# Substitutions in a minibinder against a Bacteroidota transcriptional regulator

The target is a transcriptional regulator from Bacteroidota, or possibly one domain of it.

Target sequence: MPAKGNKSAIDLYIIDQVRAKRLAANLSQLDLAFALGVSLGFIGHIESPRYTAKYNIEHINKLAEIFDCSVKDFFPDRSLKS

Starting binder sequence: SKLTEKQLKILERIFKIQKERVEKGEDPEKIARVFAEYARNADAKIIKNRLGKEFIEEVFKKNPELKRAVEKLLKQ

Structure prediction before any mutation:
Amino acid sequence: MPAKGNKSAIDLYIIDQVRAKRLAANLSQLDLAFALGVSLGFIGHIESPRYTAKYNIEHINKLAEIFDCSVKDFFPDRSLKS
Amino acid sequence: SKLTEKQLKILERIFKIQKERVEKGEDPEKIARVFAEYARNADAKIIKNRLGKEFIEEVFKKNPELKRAVEKLLKQ
């Protein structure tokens, strides 16, 4: 039986890249939720394999501003197979 | 406890973004709710240190309606 919160390979890649930057910056999930202006549990749902929540493009653009990095840093160099 | 220079720069960017969001005022009720929810939580570390407290004081001084809305939500 497939998990209820299936995420695509590309969504998981982006989530992992953001999580790595969050942890390197010593930010809690709540700190990042505050920074993005989203609800308290949103980052937790995104980072959990049990939920379908994922970052949208506006989130990624703002995350690049927060971490002072290229938007491209969150994406793989080439397409991923699901 | 101790923040690196890189971590301090990230906090400064977060606070700049929050100041801009408040100044735009595009969803003041949502902005207030996010501030209040964040302030209640023990894991909300960046606004409870000295730099964060200065940020909050500045924003509330310049935006008294936001301060009032957040305080009202914190009493609920």

All structures and outcomes here are computed predictions, and none has been measured experimentally.

## Helix 1 and the target backbone

Seemingly, the Q7E/K48V variant has lower predicted affinity than the starting design, which remains the baseline. In helix 1, binder Q7 rests against target A25, whereas E7 hydrogen-bonds to target N26. Binder I14 also loses touch with target L27 and I66, which may cost some nonpolar burial. Position 48, in helix 3, makes no lasting contact as lysine or valine.

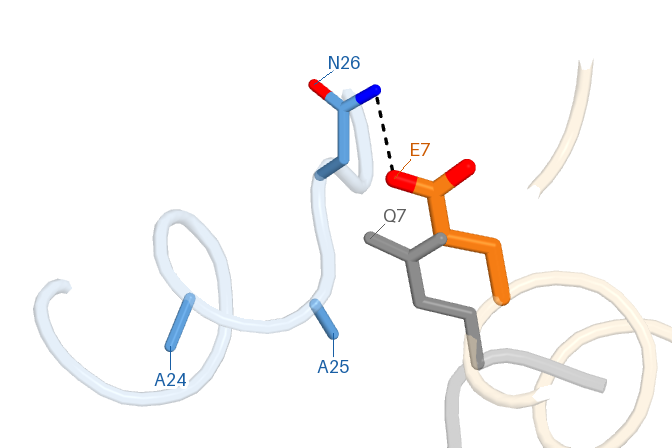
Q7E near target A24, A25 and N26, with the old side chain gray, the new one orange and target residues blue. These views use one predicted model apiece and draw its polar contacts as dashes; some don't hold up in repeat predictions, and the text doesn't count them.

The R13E/K45Y variant's affinity is estimated to be far below the baseline's. Binder R13 hydrogen-bonds to the backbone of target E65 and I66 and forms a salt bridge with target D68. Glutamate loses these bonds and puts a negative charge beside target E65, a plausible penalty. In the binder's loop, Y45 leans on target D31 without the backbone hydrogen bond that K45 makes.

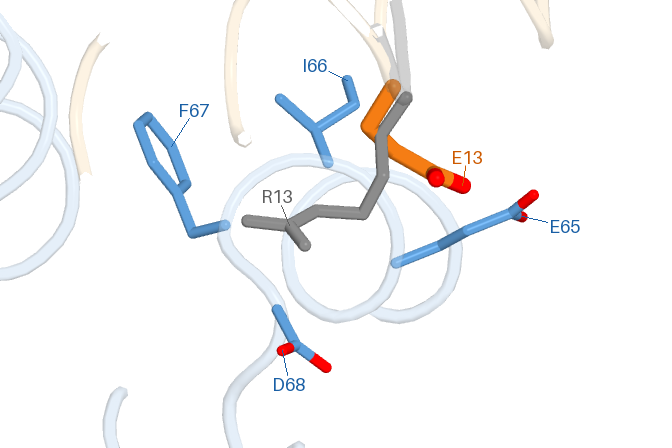
R13E beside target E65, I66, F67 and D68.

Following Q18L/I47E, predicted binding is sharply reduced. Binder Q18 lies against target F34 and hydrogen-bonds to the backbone of target F34 and A35, which a leucine side chain cannot do. Binder I47, in helix 3, only grazes that phenylalanine. The variant has no reliably modelled complex, so its new contacts are unknown.

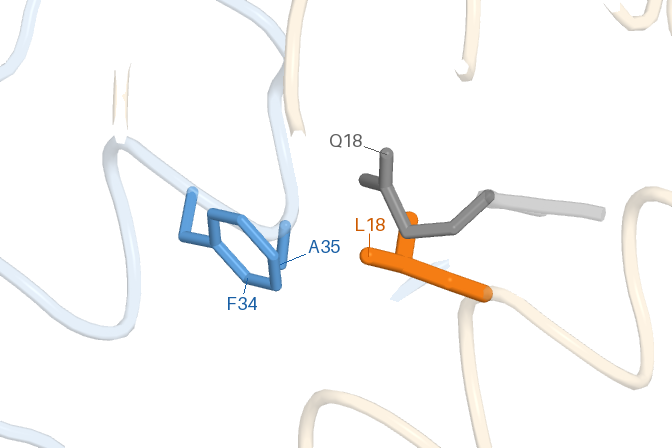
Q18L with target F34 and A35.

The R13Q/Y38F variant's modelled binding underperforms the baseline by a wide margin. Binder Q13 keeps a hydrogen bond to the backbone of target E65 but has no charge to pair with target D68. In helix 2, binder F38 still covers target L30 and F34, but the tyrosine's hydrogen bond to target D31 is gone. Either polar loss could matter.

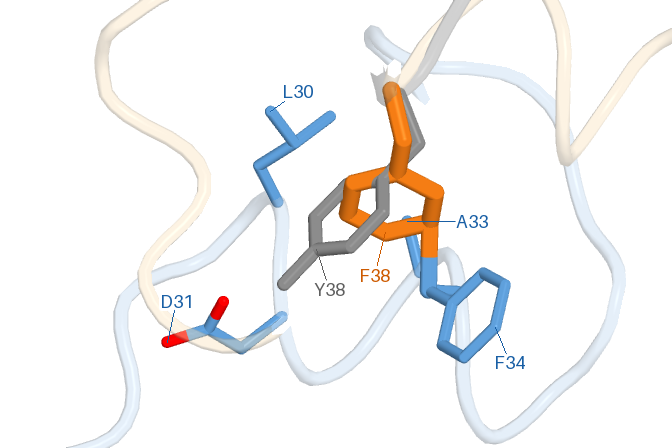
Y38F among target L30, D31, A33 and F34.

## Around target A25, L27 and E65

Consider I10M/K48V. It is predicted to help binding and becomes the baseline. Binder I10 hardly reaches target A25, L27, I66 and F67, while M10 settles against all of them. A longer, flexible side chain plausibly fills this hydrophobic patch better. Binder L11 also gains contact with target L27. Binder V48 still has no stable partner, so methionine is the likelier contributor, though it is never tested alone.

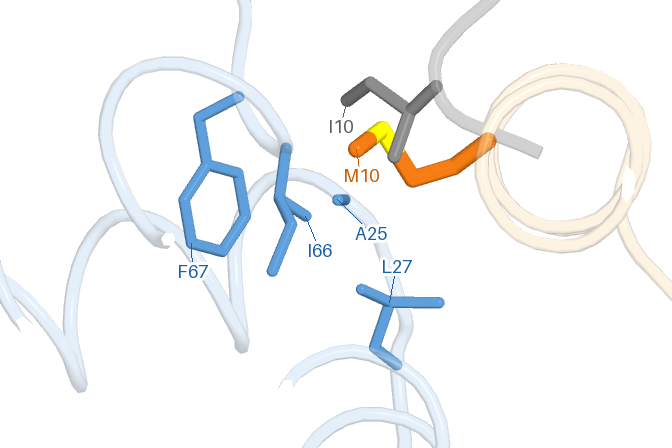
I10M with target A25, L27, I66 and F67.

Next is Q7E/G52M. Predicted outcome: loss of affinity, so neither substitution is kept. In this baseline, binder Q7 hydrogen-bonds to target D31 and the backbone of target N26. E7 bonds to N26 but not D31, as might be expected of an acid facing another acid. Binder L11 comes away from target L27 and D31, and position 52 in helix 3 has no consistent contact before or after.

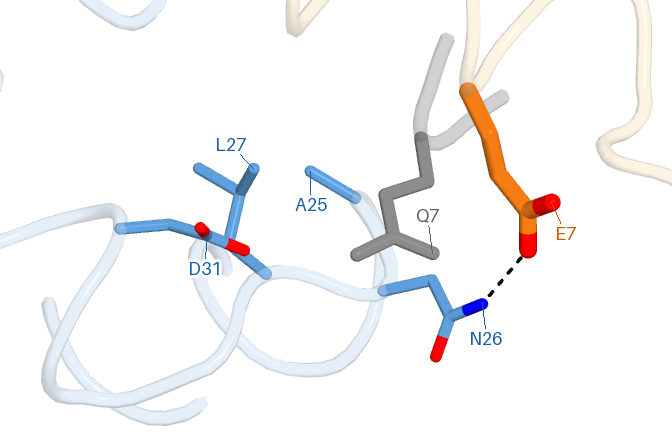
Q7E near target A25, N26, L27 and D31.

The K16R/G52M variant appears to have higher computed affinity than the baseline and replaces it. Neither original residue steadily engages the target. Now binder R16 forms a salt bridge with target E65, and binder M52 lies against target F34. Charge pairing and added cover for the aromatic ring could both contribute. M52 makes no such contact alongside Q7E, so its role seems to depend on context.

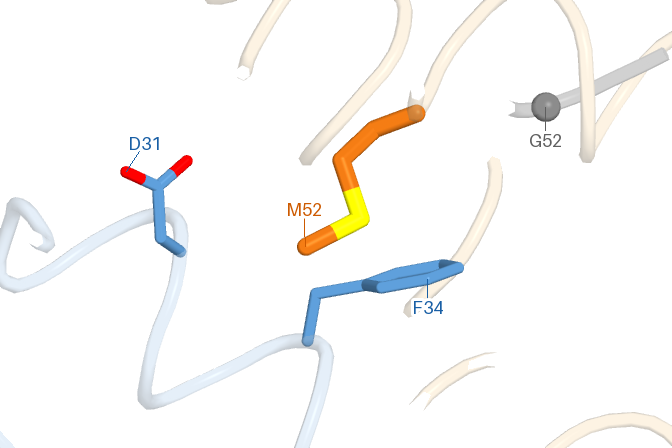
G52M near target D31 and F34, with the old binder laid onto the new pose.

## The middle of helix 1

The affinity of I17V/Q18A is estimated to be much lower than that of the baseline, now I10M/K16R/K48V/G52M. Binder I17 rests on target K62 and E65, and binder Q18 touches target F34 and bonds to its backbone. Both replacements are shorter, and alanine has no amide, so lost packing and hydrogen bonding are plausible. The variant cannot be placed confidently enough to check.

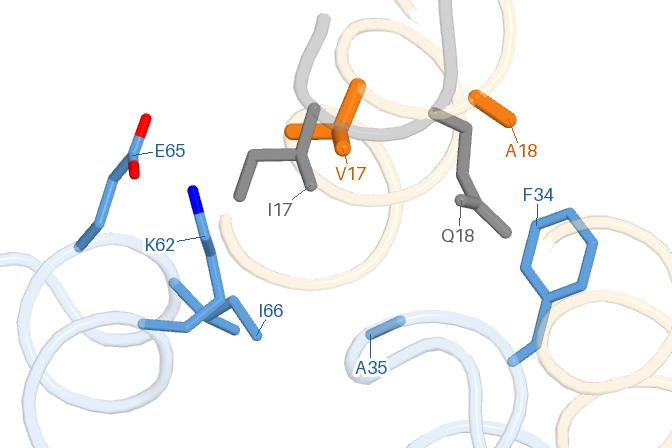
I17V/Q18A laid onto the earlier design's pose, with target F34, A35, K62, E65 and I66.

Following R13K/Q18L, modelled binding drops steeply, and no dependable pose emerges. Lysine preserves the charge of binder R13 but lacks the branched guanidinium suited to bridging the backbone of target E65 and I66. Leucine again removes the amide beside target F34, so this pair cannot show whether lysine alone is tolerated.

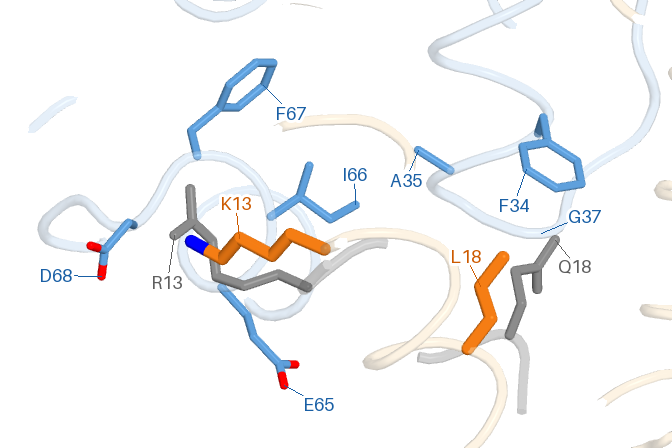
R13K/Q18L with target F34, A35, E65, I66 and D68.

The Q18A/K53P variant's predicted binding falls far short of the baseline, and its placement is uncertain. Alanine gives up the side chain that bonds to the backbone of target F34. Binder K53 has no regular target contact, but proline there may distort helix 3.

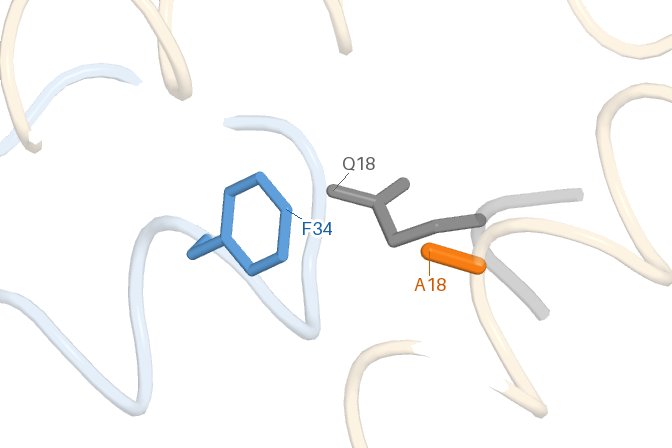
Q18A beside target F34.

Take M10H/I17Y. It is expected to hurt binding badly. Histidine brings a polar, rigid ring to where binder M10 meets target A25, L27, I66 and F67. Tyrosine may be too bulky for the place of binder I17 against target K62 and E65. Without a trustworthy model of the complex, both explanations remain inferences.

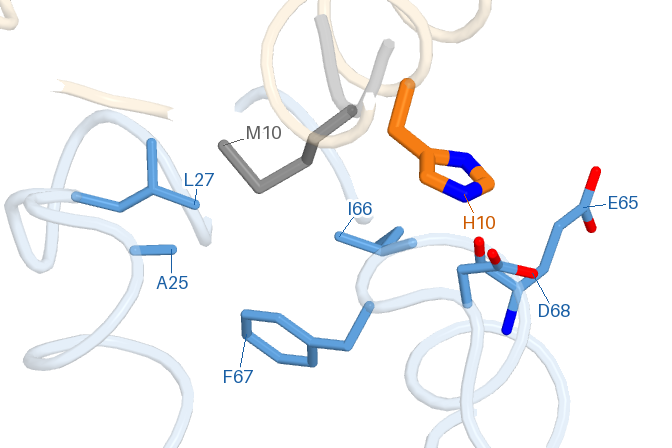
M10H among target A25, L27, I66 and F67.

## Helices 1 and 2 along target L30 to L40

Next is I17V/E37K. Predicted outcome: a large loss of affinity, with no well-defined pose. Binder E37, in helix 2, touches target S39 and L40 and hydrogen-bonds to the latter's backbone. A lysine side chain reverses the charge and cannot accept a hydrogen bond, while V17 may reach target K62 and E65 less well.

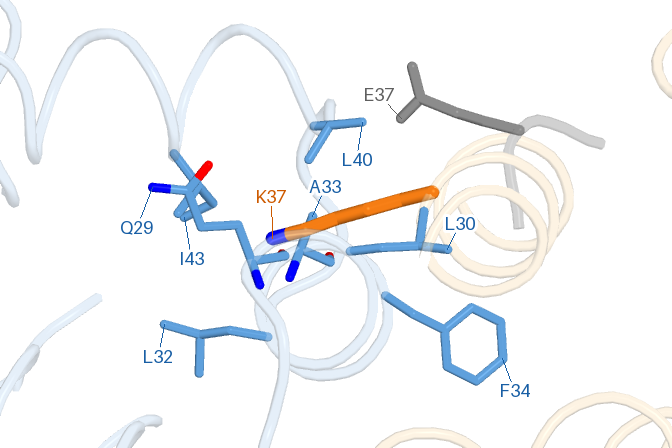
E37K laid onto the earlier design's pose, near target L30, A33, F34 and L40.

Seemingly, R21Q/K30R has far lower predicted affinity than the baseline. Binder R21, in helix 1, hydrogen-bonds to the backbone of target A35 and L36, whereas the shorter Q21 merely brushes target K62. The salt bridge from binder R16 to target E65 also disappears. In helix 2, binder R30 turns a glancing contact with target G37 into a hydrogen bond to its backbone, apparently too little to compensate.

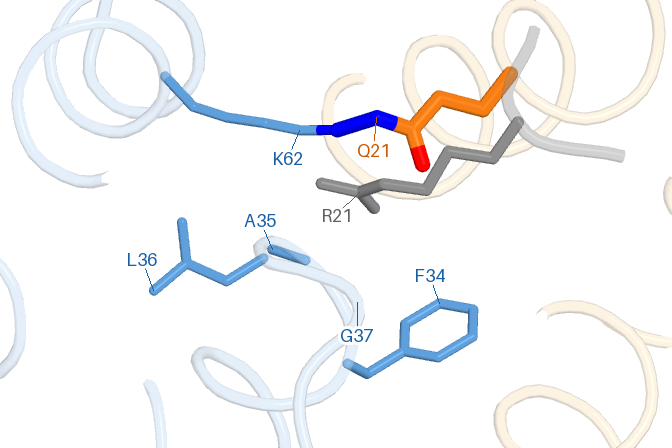
R21Q with target A35, L36, G37 and K62.

The R13Q/E37F variant's affinity is estimated to lie far below the baseline's. Glutamine removes the positive charge near target D68, and phenylalanine removes the carboxylate suited to the backbone of target L40. Either could be responsible, but the new arrangement is too uncertain to read.

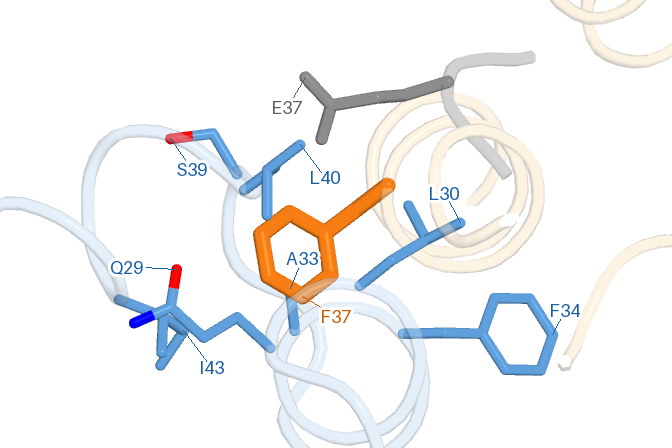
E37F laid onto the earlier design's pose, near target A33, F34, S39 and L40.

Following Q7L/F35L, computed binding is greatly reduced. Binder Q7 hydrogen-bonds to the backbone of target A25 in this baseline, whereas L7 only skims target A25 and L27. In helix 2, binder L35 still meets target F34, though without an aromatic ring, and binder R21 stops packing against target L36. These modest changes do not fully explain so large a drop.

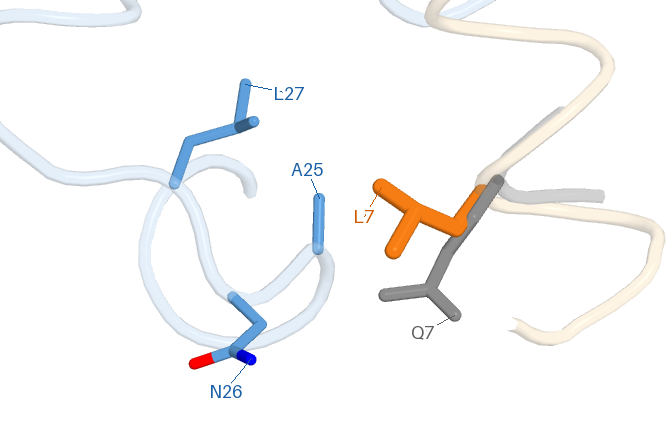
Q7L beside target A25, N26 and L27.

The F35Q/E37D variant's modelled binding heavily underperforms the baseline, and its pose is unresolved. Glutamine puts a polar group where binder F35 meets target F34. Aspartate keeps the charge of binder E37 but may be too short to reach the backbone of target L40.

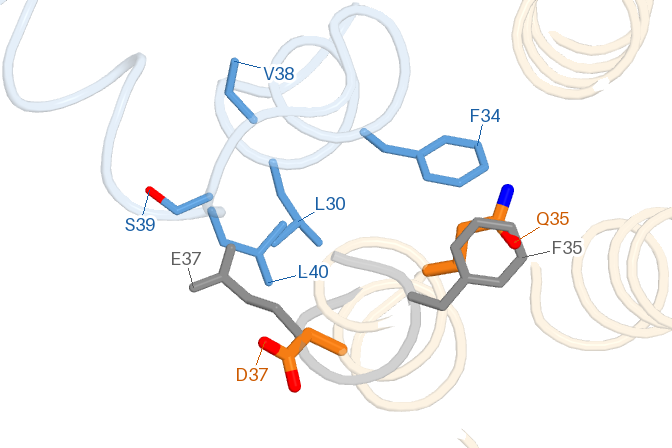
F35Q/E37D with target L30, F34, V38, S39 and L40.

Consider I14V/N41D. It is predicted to weaken binding severely and yields no credible pose. Valine trims binder I14, which nestles among target F34, A35 and I66. Aspartate adds a charge where binder N41, in helix 2, touches the nonpolar target L30. Poorer packing and the cost of burying a charge are both possible causes.

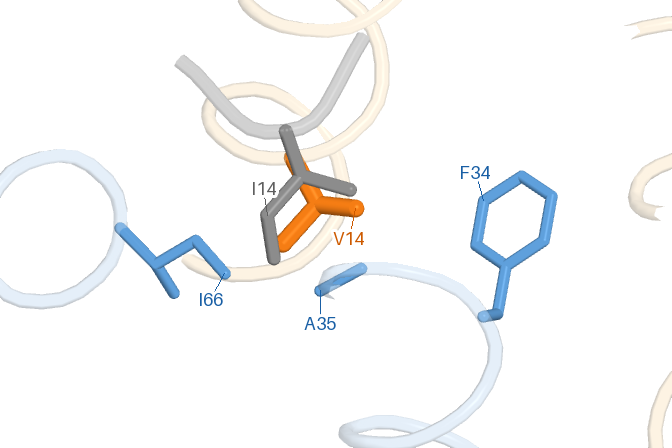
I14V among target F34, A35 and I66.

## The whole interface

The best design overall is I10M/K16R/K48V/G52M. It is predicted to bind far better than the starting design, and its interface is modelled with confidence.

Final binder sequence: SKLTEKQLKMLERIFRIQKERVEKGEDPEKIARVFAEYARNADAKIIVNRLMKEFIEEVFKKNPELKRAVEKLLKQ

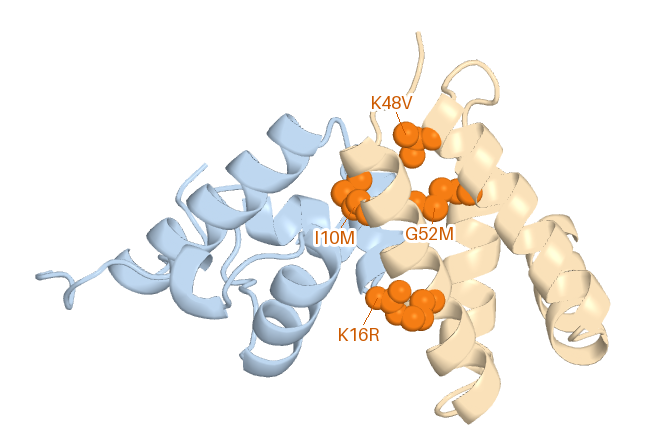
The final complex, with the target pale blue, the binder pale orange and the side chains that differ from the start as orange spheres.

The predictions favor a hydrophobic enclosure for target F34, built from binder I14, V34, F35, Y38, M52, F55 and I56. They also favor a long, flexible nonpolar residue at binder position 10, facing target A25, L27, I66 and F67, and isoleucine at position 17, against target K62 and E65. Binder V48 is carried along without an evident interface role.

Around this packing, the favored designs have polar side chains that reach the target's backbone: glutamine at binder positions 7 and 18, arginine at 13 and 21, and glutamate at 37. They also give the target's acids partners, with binder R16 at target E65, binder R13 beside target D68 and the hydroxyl of binder Y38 at target D31.

The predictions argue against acids at binder positions 7, 13 and 41, polar residues at 10 and 35, shorter side chains at 14, 17, 21 and 37, and removal of the amide at 18. Even conservative substitutions appear in variants with large predicted losses. Because every variant changes two positions, each of these preferences is an inference from paired substitutions.